The target is transcription elongation factor Spt5.

Target sequence: MIYAIKTIIGRENVVLDSMAGKVKVQGLDVKAFFHPEEIRGYIFVEGELKDIETVIKEIPHARGIIRKEVSIGEIKRFLEPKKVDIEMNEGDIVEVIGGPFKGEKGKVKRYNDVKSEITIELIEVTVPIPVTVNARLVKIIEKK

Starting binder sequence: QSLLFFYFWYRGGDLVELSDVDEIPEEELEKLKEASTEFAEIVEWLIEKGFIYLYKEEEEEEQ

Every structure and every change in binding described here is a computed prediction, not a measurement.

Is there any binding benefit from Leu4Arg and Asp20Glu in the starting binder?

None; the pair is a predicted liability. Both loop positions only graze the target, before and after. Elsewhere, binder Tyr7 loses contact with target Leu16 and Asp17, but the contacts do not show which swap is responsible. The starting design remains the parent.

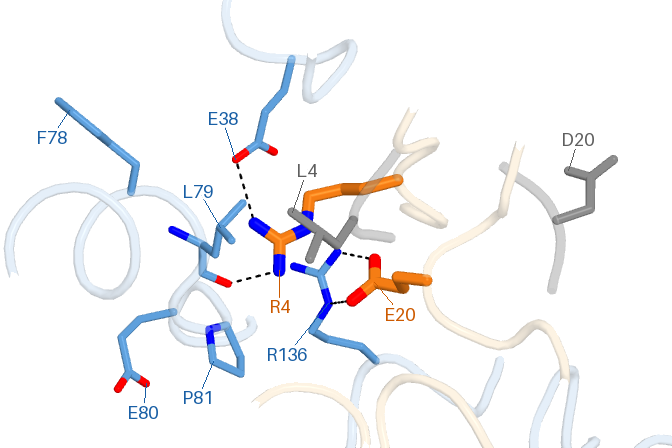
Leu4Arg and Asp20Glu near target Glu38 and Arg136, with old side chains gray, new ones orange and target residues blue. In every panel, a dashed line is a polar contact in that particular model; the discussion ignores those that don't recur across predictions.

How's binding affected by Gln1Asn, Tyr7Thr and Trp45Phe?

It isn't, really, according to the prediction. On the binder's first strand, Thr7 gives up tyrosine's contacts with target Leu16 and Asp17, but hydrogen-bonds to Asn13 and keeps the backbone pairing with His35. On the second helix, Phe45 retains target Lys76 but not Glu80. Position 1 makes no lasting contact either way. The parent stays.

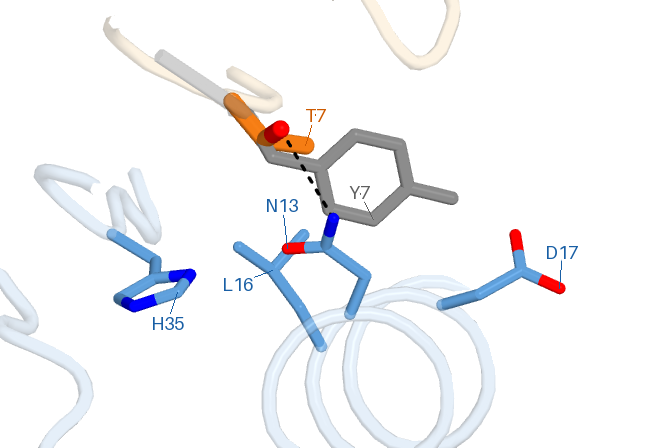
Tyr7Thr beside target Asn13, Leu16, Asp17 and His35.

Is the Thr37Pro, Trp45Tyr, Tyr53Phe mutant worth synthesizing if my goal is tighter binding?

No, it is predicted to bind worse. The backbone of Thr37, at the start of the binder's second helix, hydrogen-bonds to target Glu46. Proline has no amide hydrogen to donate and loses that contact. This may outweigh Tyr45's new hydrogen bond to target Glu80 and Phe53's wider contact around target Pro100.

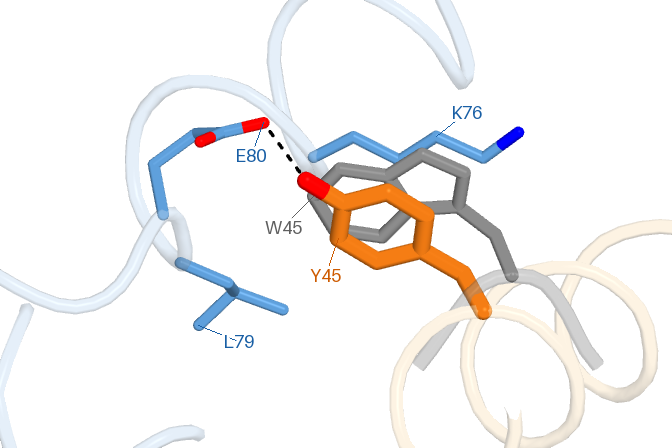
Trp45Tyr beside target Lys76, Leu79 and Glu80.

Does the Phe5Arg, Tyr7Thr, Asp20Glu mutant still hold onto the target as well as the parent?

Yes, about as well in the model. Arg5 keeps its backbone pairing with target Glu37 and adds a salt bridge to it, Glu20 forms a salt bridge with target Arg136, and Thr7 again bonds to target Asn13. Binder Phe6 loses target Phe34 and Leu79, perhaps offsetting the gains. The parent is unchanged.

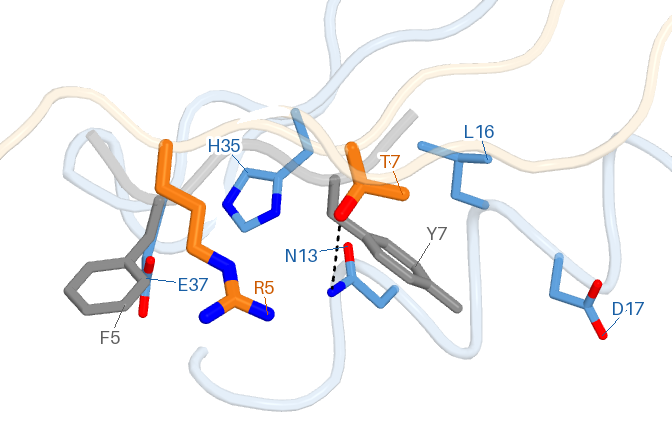
Tyr7Thr and Phe5Arg with target Asn13, Asp17, His35 and Glu37.

Any binding benefit from Phe8Tyr, Val21Phe and Tyr53Arg?

No, the modelled binding is weaker, and the binder shifts position. Strand residue 8 leaves target Phe34 and only brushes Lys31, Arg53 loses tyrosine's contact with target Pro100, and Phe21 finds no steady partner. The backbone pairing of binder Phe5 with target Glu37 also breaks. The added hydroxyl at 8 may suit a hydrophobic site poorly, though it is not tested alone.

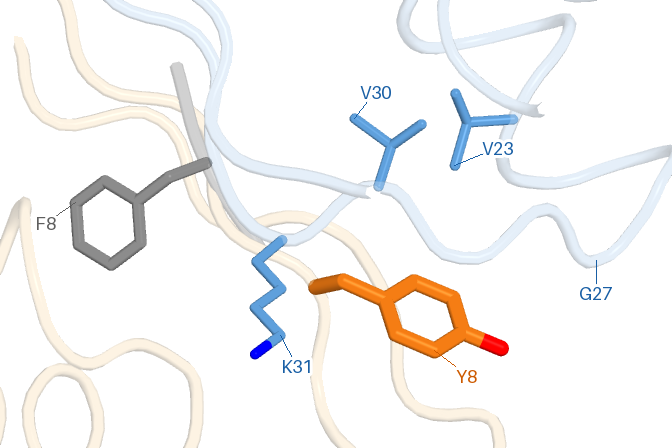
Phe8Tyr near target Val23, Val30 and Lys31, with the old binder laid onto the new pose.

How's binding affected by Phe5Val, Tyr7Glu and Phe8Asn?

Very negatively in the prediction, which finds no reliable bound arrangement. The mutant strips three aromatic rings from the strand that pairs with the target. Plausibly, Glu7 is repelled by target Asp17 and polar Asn8 cannot replace the ring against target Phe34, but there are no dependable contacts to check this against.

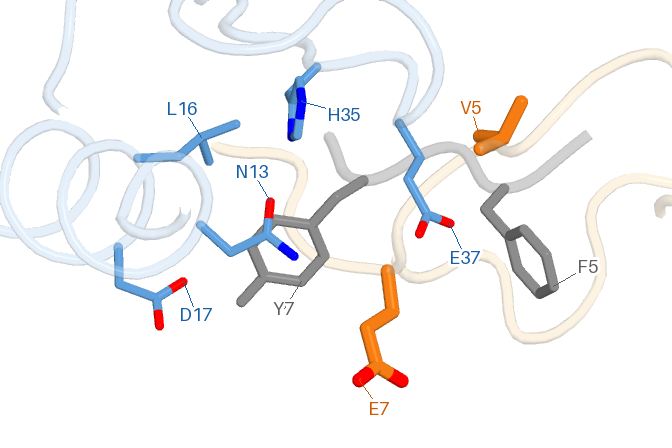
Tyr7Glu and Phe5Val laid onto the parent's pose, near target Asp17, His35 and Glu37.

If I want tighter binding, is the Phe39Trp, Ile42Asp mutant worth making?

No, it is expected to bind far worse, and the model cannot place it with confidence. In the parent's second helix, Phe39 rests against target Ala32 and Phe34, and Ile42 against Phe34 and Ile75. Burying a charge in this hydrophobic patch is probably costly, and tryptophan may crowd it. Either could be to blame.

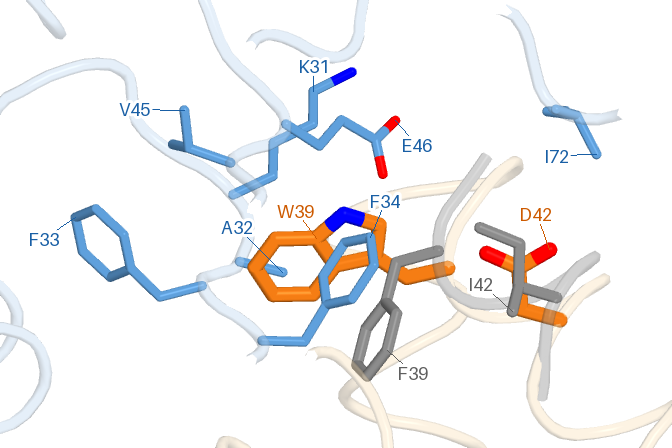
Phe39Trp and Ile42Asp laid onto the parent's pose, near target Ala32, Phe34, Glu46 and Ile72.

Does the Phe5Glu, Tyr7Leu mutant hold onto the target as well as before?

No, it is predicted to hold on less well. Both strand positions keep their backbone hydrogen bonds, but Glu5 puts a negative charge beside target Glu37, a likely source of repulsion. Leu7 touches target Asn13 and Leu16 but cannot form a side-chain hydrogen bond, as tyrosine and threonine do here.

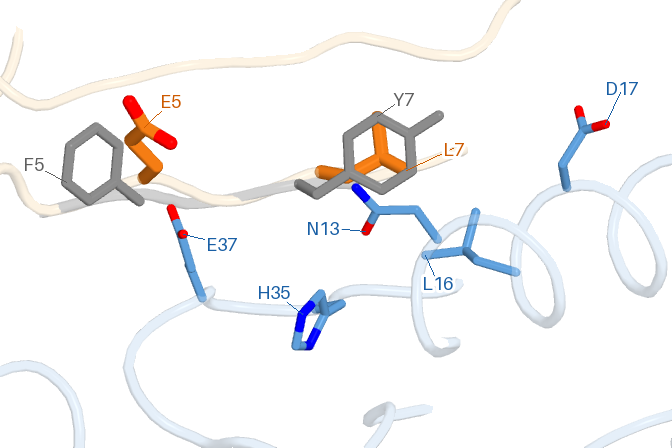
Tyr7Leu and Phe5Glu with target Asn13, Leu16, His35 and Glu37.

Is there a binding benefit from Tyr7Thr, Asp20Glu and Val21Gly?

Yes, a predicted benefit. Thr7 hydrogen-bonds to target Asn13, and Glu20 lies along target Arg136 in a salt bridge. Where valine only skimmed target Lys102, Gly21 makes a backbone hydrogen bond with target Gly99, perhaps because glycine lets the loop approach closely. The first two swaps gave no net gain alongside Phe5Arg, which suggests that glycine matters without proving it. This mutant becomes the parent.

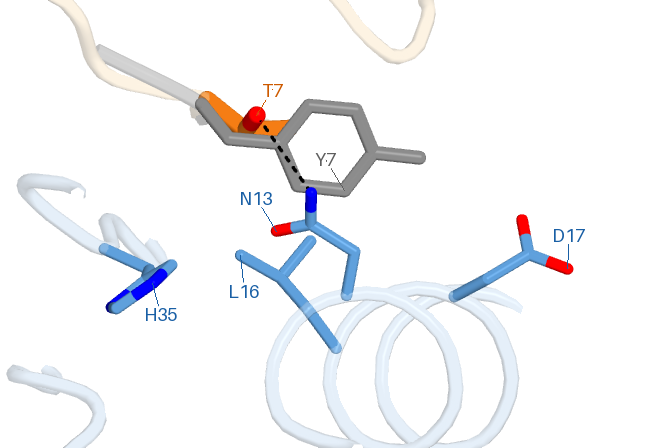
Tyr7Thr among target Asn13, Leu16, Asp17 and His35.

What do Phe6Tyr, Glu23Gln and Glu38Lys do to binding?

Very little, by the prediction. Tyr6 keeps target Pro36 and picks up Phe34, while position 23 stays out of contact. Lysine at binder position 38 removes a like-charge pairing with target Glu46, yet the backbone hydrogen bonds from binder positions 37 to 39 to that residue disappear. Gains and losses may cancel, and the parent stays.

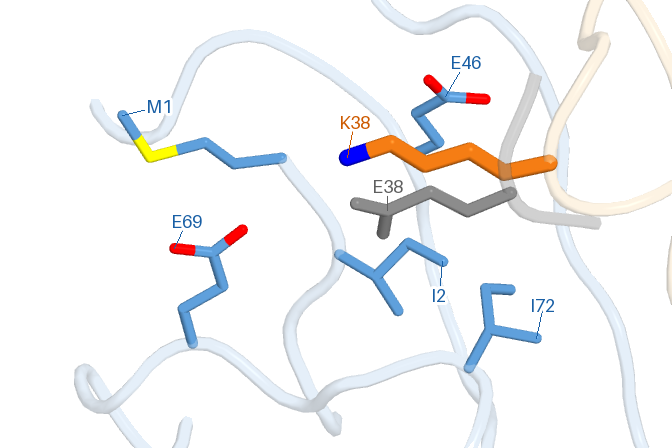
Glu38Lys near target Met1, Ile2, Glu46 and Ile72.

Is the Phe5His, Trp9Leu, Trp45Tyr mutant worth synthesizing for tighter binding?

No, the model says it binds worse. Strand residue Trp9 spreads across target Ala20, Val23, Lys24, Ala32 and Phe33. Leucine keeps the backbone pairing, but its side chain reaches only target Leu16 and Ala20, and that lost coverage is the likeliest cost. His5 preserves phenylalanine's contacts, and Tyr45 adds a hydrogen bond to target Glu80.

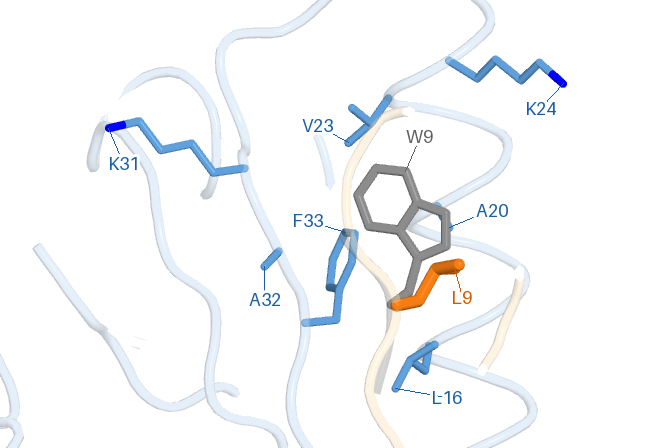
Trp9Leu with target Leu16, Ala20, Val23, Lys24 and Phe33.

With Leu4Met, Ala35Val and Phe51Tyr, does the binder still hold on as well?

Yes, about equally well in the prediction. Met4 settles against target Leu79, Val35 in the first helix meets target Lys31, and Tyr51 adds target Arg136 to its contact with Pro81. Meanwhile, binder Thr37 and Glu38 lose hydrogen bonds to the target. The extra contact at the edges brings no net gain, so the parent is kept.

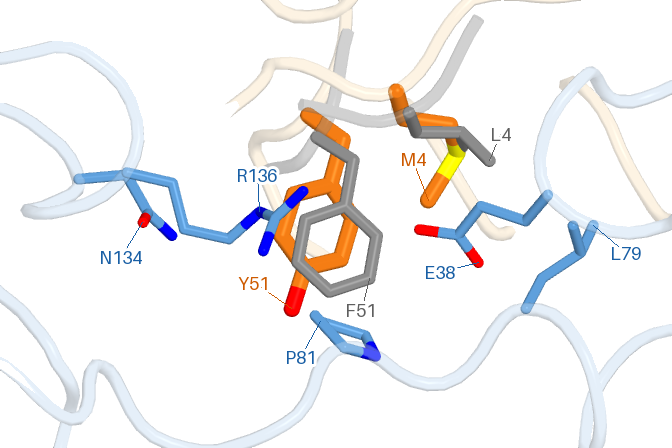
Phe51Tyr and Leu4Met near target Leu79, Pro81 and Arg136.

Any binding benefit from Glu20Asp and Ser36His?

None; together they are a computed liability. Asp20 keeps the salt bridge to target Arg136 but no longer lies against it, suggesting that glutamate's length is useful. His36, just before the second helix, gains a backbone hydrogen bond to target Lys31, while nearby binder Glu38 loses its bond to target Ile2. Either swap could carry the cost.

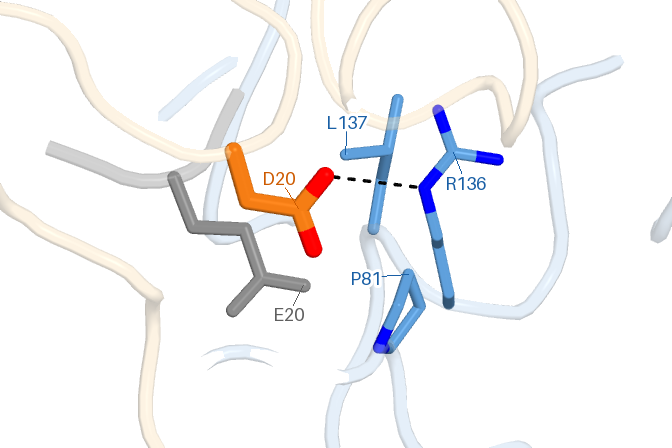
Glu20Asp beside target Pro81, Arg136 and Leu137.

How's binding affected by Phe5Arg, Lys49Asn and Phe51Leu?

Positively, the model predicts. Arg5 adds a salt bridge with target Glu37 while keeping the strand pairing. Asn49 drops lysine's faint contact with target Asn134, and Leu51 takes over phenylalanine's place against target Pro81. The charge match is an appealing explanation, but Arg5 appeared earlier in a mutant with no net gain, so the credit stays with the group. All three swaps pass into the new parent.

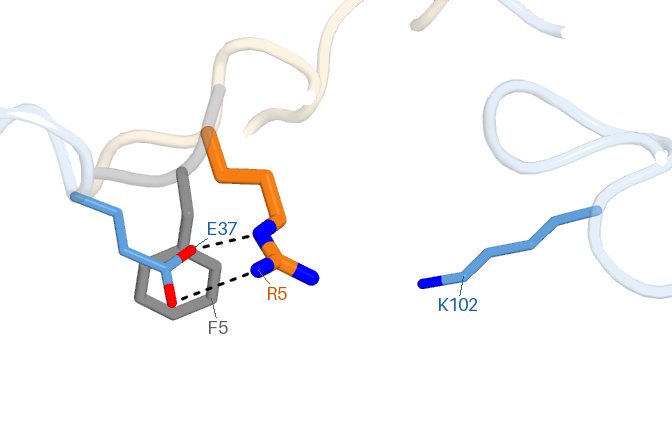
Phe5Arg with target Glu37 and Lys102.

Would the Glu20Ala, Phe39Leu, Gln63Val mutant be worth making for a tighter grip?

No, its predicted grip is weaker. Ala20 loses the salt bridge to target Arg136 and most of the contact with Leu137, which is the most plausible cause. Leu39 preserves phenylalanine's contacts with target Ala32, Phe34 and Glu46, and the binder's terminal residue stays clear of the target.

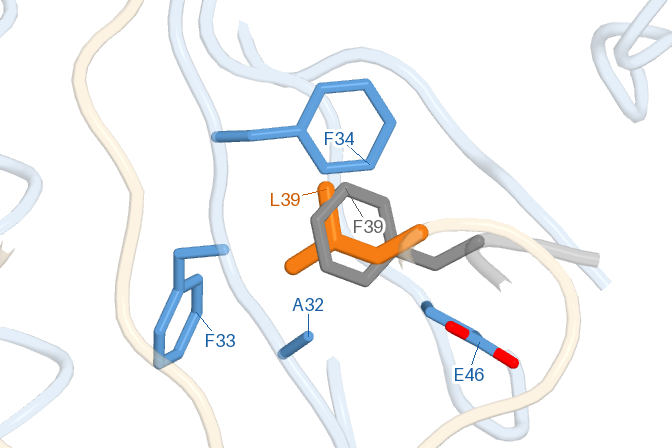
Phe39Leu near target Ala32, Phe33, Phe34 and Glu46.

Does the Arg11Pro, Phe39Val mutant still hold onto the target as well as before?

Yes, and it is predicted to hold on even better. In the loop after the first strand, Pro11 rests against target Lys31, giving up arginine's hydrogen bonds to the backbone of target Leu28, Val30 and Lys31. Val39 keeps the contacts of the larger ring, and binder Ser36 gains a hydrogen bond to target Glu46. The contacts do not readily explain the gain, though proline may stiffen the loop. This mutant becomes the parent.

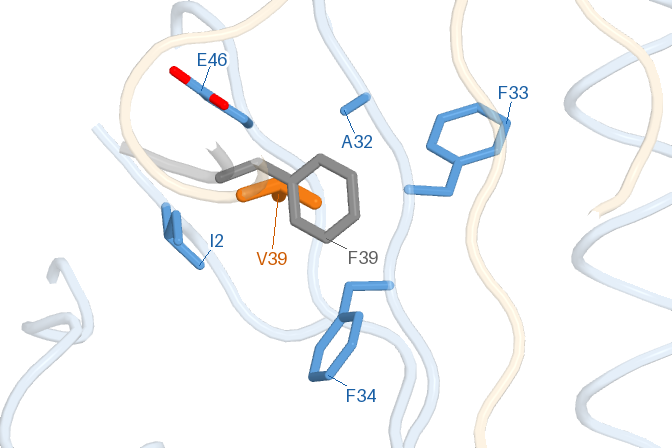
Phe39Val near target Ile2, Ala32, Phe34 and Glu46.

Is there any binding benefit from Leu4Arg, Glu23Phe and Gly50Glu?

No, they are a predicted liability. Arg4 meets target Glu37 and Glu38, Phe23 touches target Gly99, and the backbone of Glu50 bonds to target Arg136. However, binder Leu3 loses target Ile97, and binder Thr7 and Leu15 lose target Leu16. The new contacts may come at the expense of hydrophobic ones, or replacing glycine may strain its loop. The parent stays.

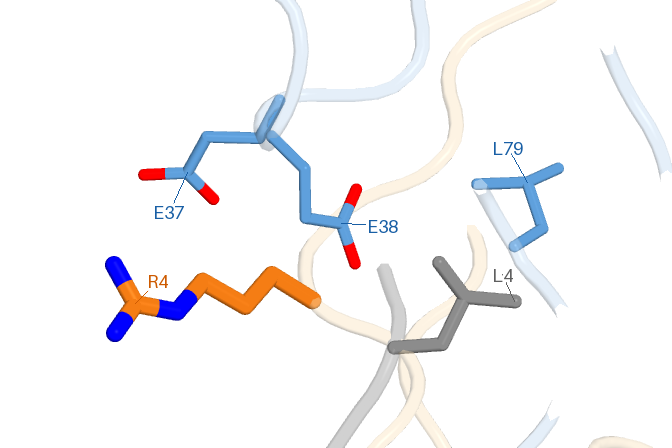
Leu4Arg beside target Glu37, Glu38 and Leu79.

Which design comes out best, and what does this target want from a binder?

The best design carries Phe5Arg, Tyr7Thr, Arg11Pro, Asp20Glu, Val21Gly, Phe39Val, Lys49Asn and Phe51Leu. It is predicted to bind far better than the start, with a confidently modelled interface.

Final binder sequence: QSLLRFTFWYPGGDLVELSEGDEIPEEELEKLKEASTEVAEIVEWLIENGLIYLYKEEEEEEQ

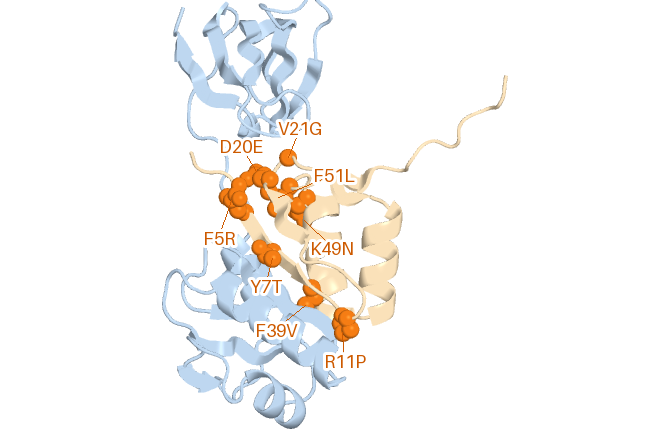
The final complex, with the target pale blue, the binder pale orange and side chains that differ from the start as orange spheres.

The predictions favor a binder strand whose positions 5, 7 and 9 pair by their backbone with target Glu37, His35 and Phe33. Arginine suits position 5, threonine suffices at 7, and 9 appears to need tryptophan's broad ring. Binder Phe6 and Phe8 cover target Phe34, joined from the second helix by hydrophobic residues at 39, where valine is enough, and 42.

The start of that helix offers backbone hydrogen bonds to target Glu46, while binder Glu41 and Trp45 engage target Lys76. In the loops, the predictions favor glutamate at 20 for target Arg136, with glycine at 21 and proline at 11 as part of successful combinations.

They argue against acidic residues at 5, 7 or 42, polar replacements at 8, smaller side chains at 9 or 20, proline at 37 and arginine at 4. Each of those was tried alongside other swaps, so these cautions are inferences.